The starting design is a 121-residue nanobody that lays all three CDR loops and some framework against a DUF2591 domain-containing protein from Rhizobium.

The target, possibly one domain of that protein: MNIVDVIKDLNSANEGTRVLDEQLAQLLGWARRTKSLSDVSKGEKKAKEPWHSGDSPDPRKVPFYTSNLGHAFQFAEELCPRARLGSSWEDRRGSARINDDRYVQAATPQIALCIAALMTAMRGGLFSQPSS

The starting design: QVQLQESGGGVVGPGGSLRLACAFSGRDTVVVRLAWFRQTPGEERDFVAAIWLVGGRTSYGDFVEGRFTITRDNAKNTVNLQMNFLKPEDTADYYCAARSPDSSGDSFDYWGQGTQVTVSS

Folding the sequences together gives this model.
Amino acid sequence: MNIVDVIKDLNSANEGTRVLDEQLAQLLGWARRTKSLSDVSKGEKKAKEPWHSGDSPDPRKVPFYTSNLGHAFQFAEELCPRARLGSSWEDRRGSARINDDRYVQAATPQIALCIAALMTAMRGGLFSQPSS
Amino acid sequence: QVQLQESGGGVVGPGGSLRLACAFSGRDTVVVRLAWFRQTPGEERDFVAAIWLVGGRTSYGDFVEGRFTITRDNAKNTVNLQMNFLKPEDTADYYCAARSPDSSGDSFDYWGQGTQVTVSS
């Protein structure tokens, strides 16, 4: 997974998508459930939640980070703890700011906040830094 | 590709302390979790400690019993294992491991070469 490509996809999006939500969740340590013996029961209801968070084996729904503003704030808080977070509509576009960083604009406030959080986290070296 | 290099292993007396470090690097590969494992010859690897890079949540193997602490230094791109009150049973090769976002289950995709810790009788 390339974070720069995720940011490009967020910038290009006109609305939130589950694909974007799942990519953001993977950065927070969500993983797809491994196949279980219950998956052998074909023809009945499928596994309800294909994801789990961190070390928990319990299935959970990935939050709607890119389409629900509360979930977008949750994403930003996880990446940027104790940061000052702001997001708003600005003339039919979303705008977001973290601390004293530059404003980020996107199609919606949710998407703008997700982008701002990723950019701030990358600047802080959260995910990885090349040695060369 | 992620590269992992352990350091800080050595010989110490019972009750002593050591600090292991794992330097990690990669150009376009995201690391989301780092862990320490240990292994004695002829045995399977034992989980020692892990840390999630987002949020810093830690977990420890049962045998640690509060004696070890895993921490991350974002500025140095390292993860450290502070080992206190060392016992002869802690003698092993200690390995750093890293997880990428695309990993399944509890797997770790990248492994270091290990550093030897010896707690002398």

Numbering runs sequentially along each chain, not by an antibody scheme. The binder's CDR1 meets the target's I3, L27, D55 and F127, CDR2 covers a leucine-rich patch and the loop around D55, and CDR3 reaches M1, Q26 and L27. Framework residues F24, R72 and N77 meet the target's C-terminal loop. Every structure here is computed, and every effect on binding is a judgement from a predicted interface, not a measurement.

## Trial 1: R33Y

The binder's R33, in CDR1, forms a salt bridge with the target's D55. Would R33Y strengthen the predicted grip?

No, it weakens it greatly, and the variant finds no reliable placement. Tyrosine has no positive charge to offer D55, which suggests that the charge pair helps anchor the binder.

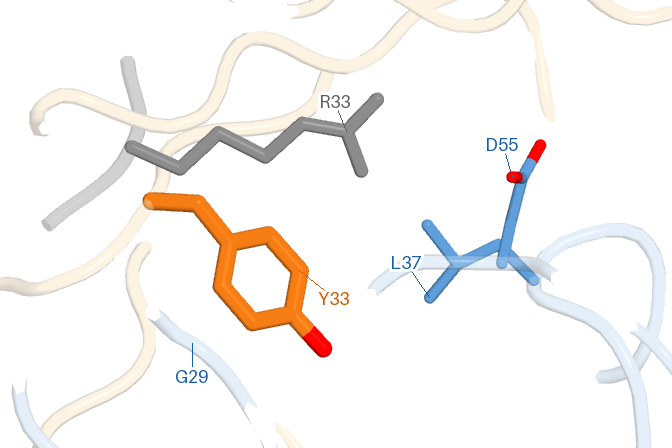
R33Y near the target's G29, L37 and D55, with the old side chain gray, the new one orange and target residues blue. The close-ups each come from a single predicted structure, whose polar contacts are dashed; only those that persist from model to model count as bonds in the text.

## Trial 2: P101E

P101, in CDR3, rests against the target's M1, Q26 and L27, and its backbone hydrogen-bonds to Q26. How would you characterise the impact of P101E on the modelled bound state?

It is strongly destabilised, with no trustworthy pose. Proline's compact, nonpolar ring probably suits this spot and holds the loop in shape, whereas glutamate is flexible and charged.

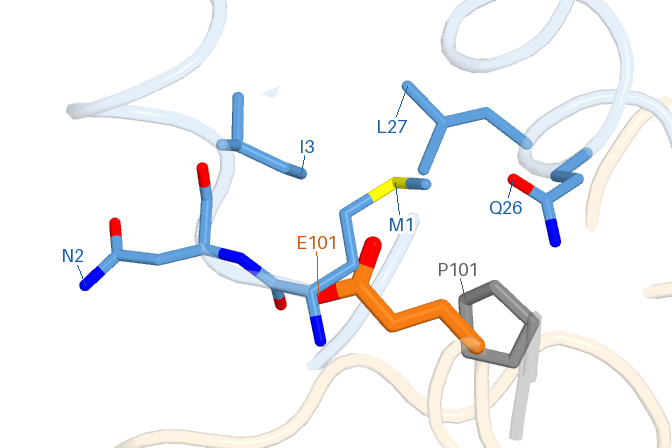
P101E laid onto the earlier pose, near the target's M1, Q26 and L27.

## Trial 3: V54K

V54, in CDR2, nestles among the target's L28, E78, L79, L126 and F127. What's the binding verdict on V54K?

Unfavorable: predicted binding is far weaker, and no dependable pose emerges. Lysine could in principle pair with E78, but the other neighbours are hydrophobic, and burying a charge among them is likely too costly.

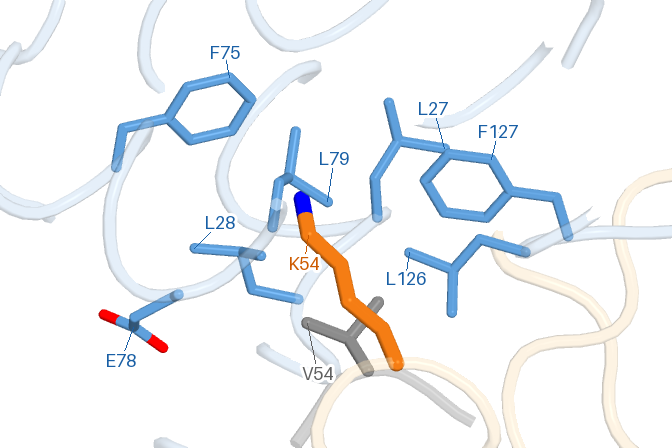
V54K laid onto the earlier pose, near the target's L28, E78, L79, L126 and F127.

## Trial 4: V30T

V30, in CDR1, lies against the target's I3 and F127. Would V30T tighten the modelled grip?

Yes, by a large margin, and the edit joins the running best. T30 hydrogen-bonds to the backbone of the target's I3, pairs backbone to backbone with M1, and contacts L27 and F127. Elsewhere, the binder's D106 gains a salt bridge with the target's R33, while the binder's T29 loses its bond to S128. Threonine keeps valine's branched shape but adds a hydroxyl, which plausibly suits a place where exposed backbone borders hydrophobic side chains.

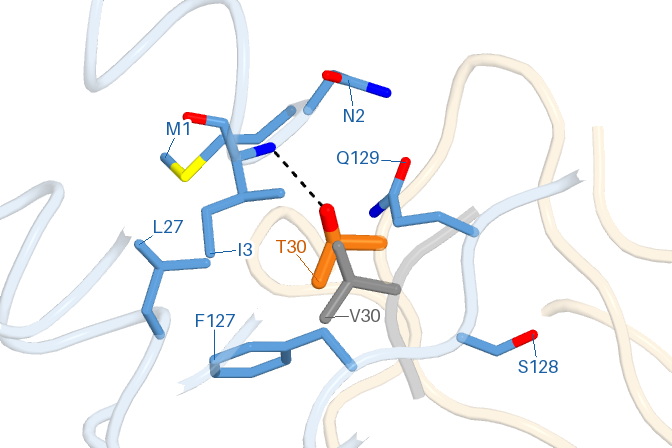
V30T near the target's M1, I3, L27 and F127.

## Trial 5: V54K

With T30 in place, V54 touches the target's L28, L79, L126 and F127. What does V54K do to the bound state now?

It is again predicted to be greatly destabilised, with no credible placement. The patch remains hydrophobic, so the same objection to a charge probably applies.

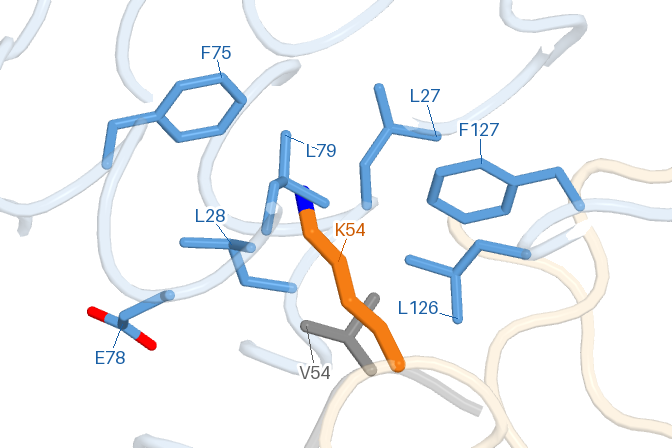
V54K laid onto the earlier pose, near the target's L28, L79, L126 and F127.

## Trial 6: W52T

W52, in CDR2, covers the target's G29 and G54 and hydrogen-bonds to D55. What's the verdict on W52T?

Unfavorable: computed binding is much weaker. T52 only grazes the target's L28, G29 and S53, the pose shifts, and the binder's T30 loses its bonds to M1 and I3. Glycines leave backbone open to a broad ring, and threonine seems too small to replace that cover.

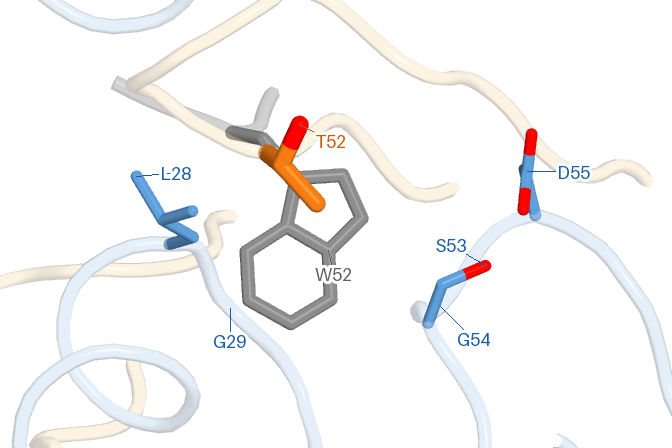
W52T near the target's G29, G54 and D55.

## Trial 7: R99D

R99, in CDR3, only brushes the target's A31. Would R99D strengthen the predicted hold?

No, it weakens it sharply, leaving no reliable pose. So light a contact does not explain this; the arginine's length or positive charge may support the surrounding interface.

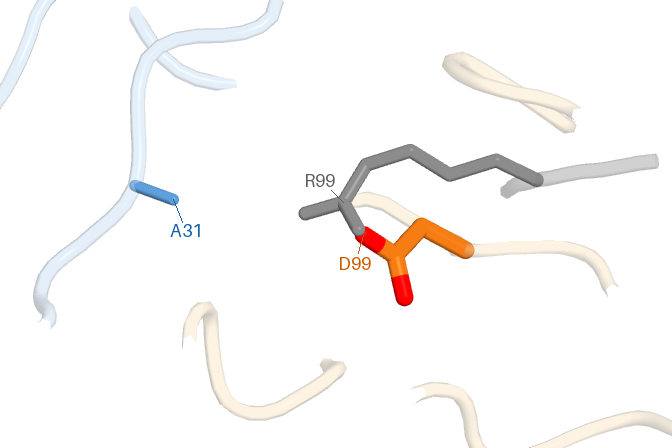
R99D beside the target's A31.

## Trial 8: L53W

L53, in CDR2, makes glancing contact with the target's L126. How would you characterise the impact of L53W?

The modelled bound state is destabilised. W53 leans on L126 and hydrogen-bonds to its backbone, but the binder's T30 loses its bonds to M1 and I3 and its contact with L27. The bulky ring appears to gain local contact at the expense of CDR1's fit.

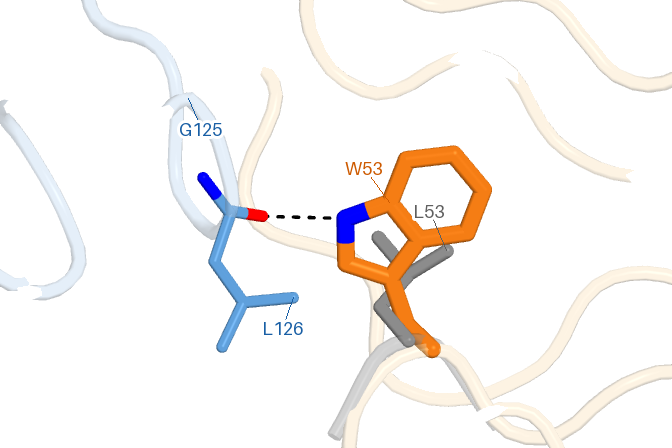
L53W beside the target's G125 and L126.

## Trial 9: F108Y

F108, in CDR3, has no lasting contact with the target. What's the binding verdict on F108Y?

Unfavorable: predicted binding is far weaker. Y108 also stays clear of the target, yet the binder's R33 and W52 lose their bonds to D55, and P101 leaves L27. The effect looks indirect, perhaps because the added hydroxyl disturbs the packing that supports the loops.

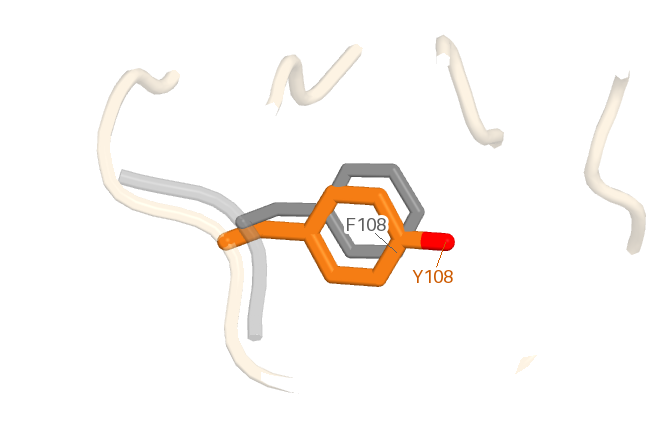
F108Y, with no target residue close enough to be drawn.

## Trial 10: D106G

D106, in CDR3, forms a salt bridge with the target's R33. Would D106G strengthen the computed grip?

Yes, it does, and the running best now carries both V30T and D106G. G106 merely skims the target's A31, but the binder's R99 gains hydrogen bonds to the backbone of G29 and W30. Backbone bonds from P101 to the target's Q26 and from G105 to its R32 disappear. Glycine may let CDR3 settle into an arrangement worth more than an exposed salt bridge.

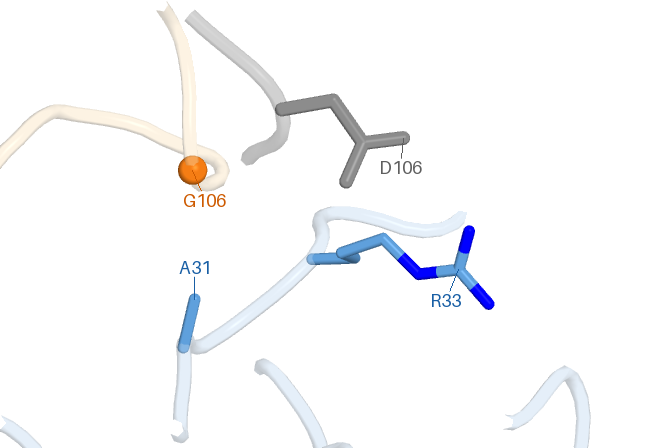
D106G near the target's A31 and R33.

## Trial 11: R99G

R99 now hydrogen-bonds to the backbone of the target's G29 and W30. How does R99G affect the bound state?

It is predicted to be heavily destabilised. G99 makes no steady contact, and despite a few new contacts elsewhere, the binder's R33 loses D55, T30 loses its bond to M1 and P101 leaves L27. Such scattered losses suggest that the arginine helps organise the wider interface.

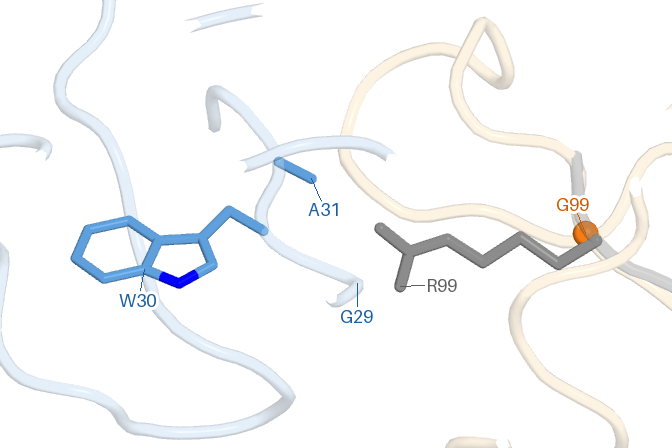
R99G near the target's G29, W30 and A31.

## Trial 12: G105D

G105, in CDR3, lightly touches the target's A31, R32 and R33. What's the verdict on G105D?

Indifferent: predicted binding shows no real change, so G105 stays. D105 contacts the target's T34 and hydrogen-bonds to its backbone. At this apparently exposed edge, the new bond may only replace one with water.

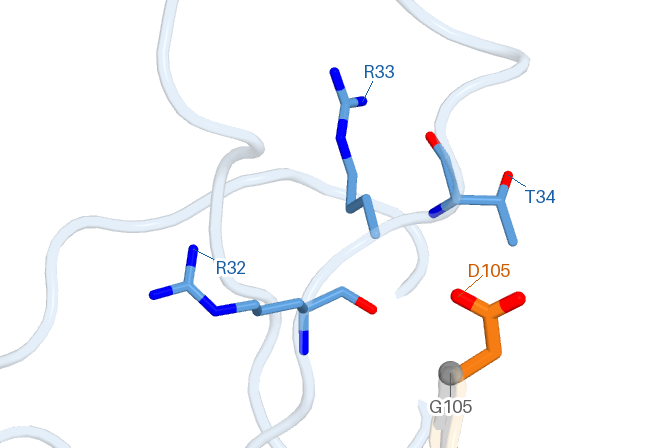
G105D near the target's R32, R33 and T34.

## Trial 13: R99E

In the running best, R99 still bonds to the target's backbone at G29 and W30. Would R99E improve the modelled grip?

No, it weakens it drastically, and the pose becomes unreliable. Glutamate reaches farther than aspartate but cannot donate hydrogen bonds to backbone carbonyls. All three replacements remove a long, positive donor, which is probably what this position needs.

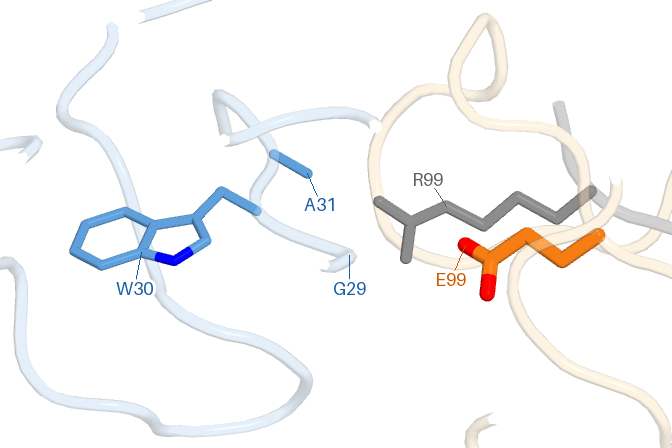
R99E near the target's G29, W30 and A31.

## Trial 14: G105Q

G105 again starts with faint contact along the target's A31 to R33. How would you characterise the impact of G105Q?

The computed bound state is about as stable as before, and the edit is not kept. Q105 pairs backbone to backbone with the target's R32, touches H52 and bonds to the backbone of G54 and S56. The binder's P101 and S104 also gain bonds, but R99 loses both of its own, so gains and losses may cancel.

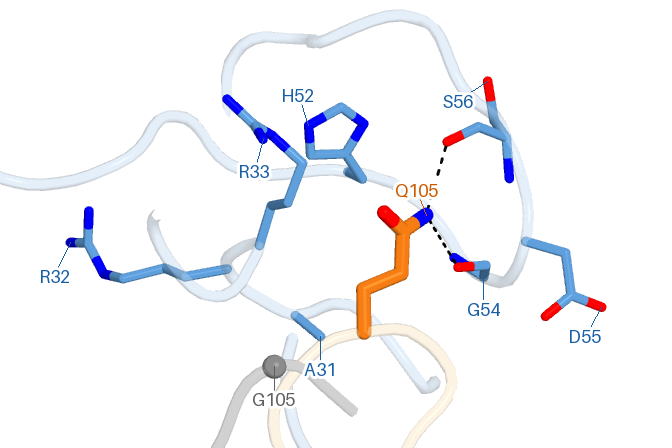
G105Q near the target's R32, H52, G54 and S56.

## Trial 15: D102Y

D102, in CDR3, sits against the target's M1 and hydrogen-bonds to its backbone. What's the binding verdict on D102Y?

Unfavorable: binding is predicted to be far weaker, with no convincing pose. A small acid likely suits the target's positively charged N-terminus better than a large neutral ring does.

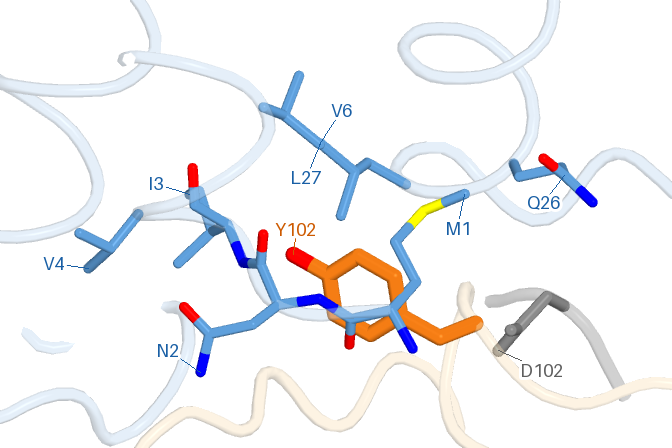
D102Y laid onto the earlier pose, near the target's M1, Q26 and L27.

## Trial 16: T29S

T29, in CDR1, just reaches the target's M1 and N2. Would T29S strengthen the predicted grip?

No, it stays roughly where it was, and T29 remains. S29 grazes the target's N2 and S128, while the binder's T30 loses its backbone bond to M1. The missing methyl seems to matter little, and that one bond appears dispensable here.

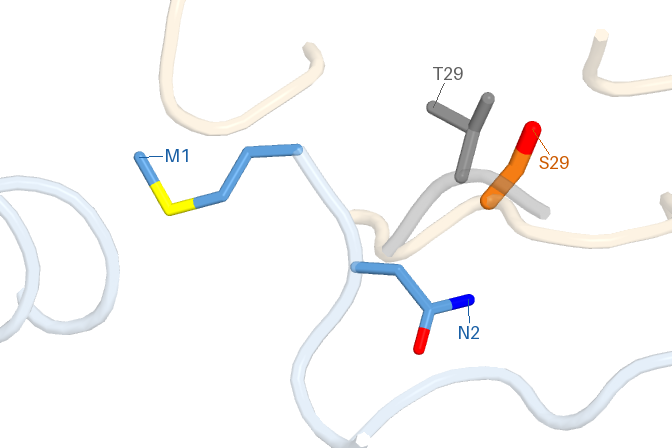
T29S beside the target's M1 and N2.

## Trial 17: P101Y

P101 rests on the target's M1, Q26 and L27. What does P101Y do to the modelled bound state?

It destabilises it severely. Y101 touches the same three residues, but the binder's D102 loses its hold on M1, and T30 loses its bond there too. Since glutamate also fared badly, proline's small size and constrained backbone probably matter for positioning its neighbours.

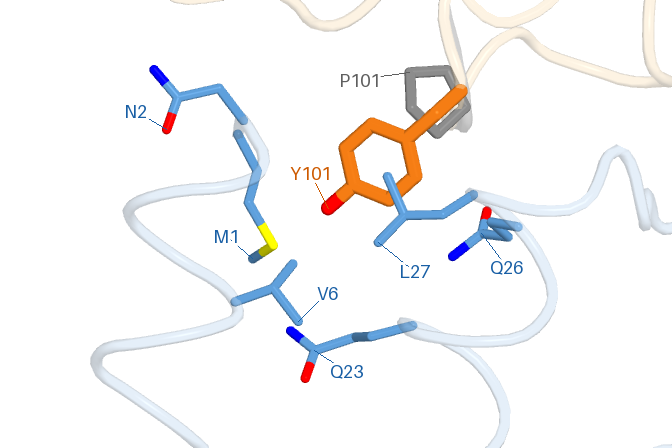
P101Y near the target's M1, Q26 and L27.

## Trial 18: D102W

D102 touches the target's M1 and bonds to its backbone. What's the verdict on D102W?

Unfavorable: predicted binding is weaker, though less so than with tyrosine. W102 spreads over the target's M1, Q26 and L27, but the hydrogen bond is gone, and the binder's T30 and P101 lose their links to M1. Extra nonpolar contact apparently cannot repay the loss of the acid and the crowding of its neighbours.

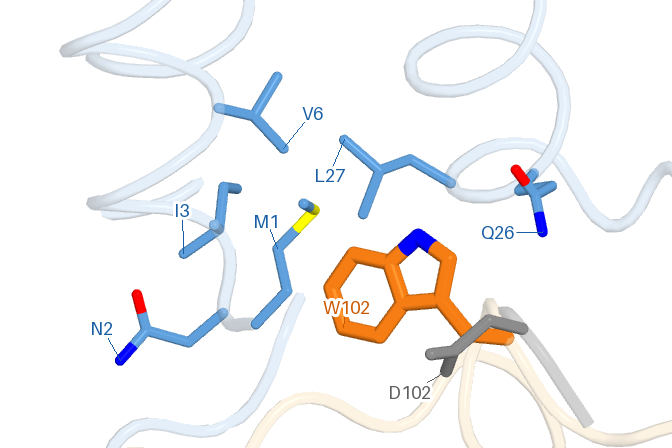
D102W near the target's M1, Q26 and L27.

## What this target wants

The best design overall carries V30T and D106G. It has a confidently modelled interface and is predicted to bind far better than the starting design.

Its sequence: QVQLQESGGGVVGPGGSLRLACAFSGRDTTVVRLAWFRQTPGEERDFVAAIWLVGGRTSYGDFVEGRFTITRDNAKNTVNLQMNFLKPEDTADYYCAARSPDSSGGSFDYWGQGTQVTVSS

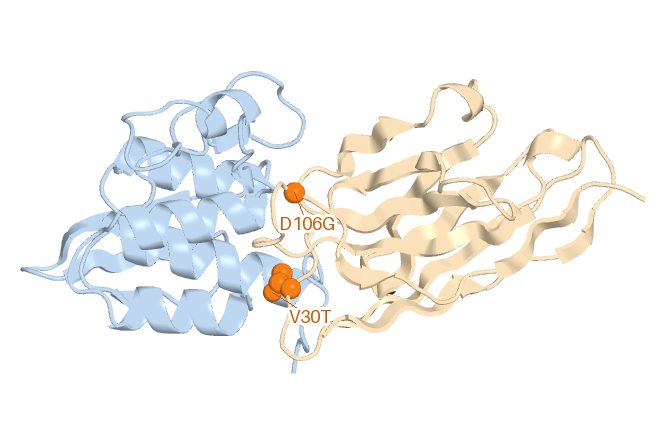
The final complex, with the target pale blue, the binder pale orange and side chains that differ from the start as orange spheres.

At the target's N-terminus, the predictions favor a close fit of small binder residues: threonine at 30 for exposed backbone, proline at 101 against Q26 and L27, and aspartate at 102 beside M1. Around the target's G29 and D55, they favor arginines at binder positions 33 and 99 and a broad tryptophan at 52. The patch formed by the target's L28, L79, L126 and F127 suits a nonpolar residue at 54, such as valine. The binder's F24, V32 and R72 also contact the target, but were not varied.

Glycine is preferred to aspartate at binder position 106, while 29 and 105 tolerate the edits tried without gain. The predictions argue against a charge at 54, large rings at 53, 101 or 102, an acid at 101, losing either interface arginine at 33 or 99, and adding a hydroxyl to F108. A new contact appears worthwhile only when the rest of the interface keeps its fit.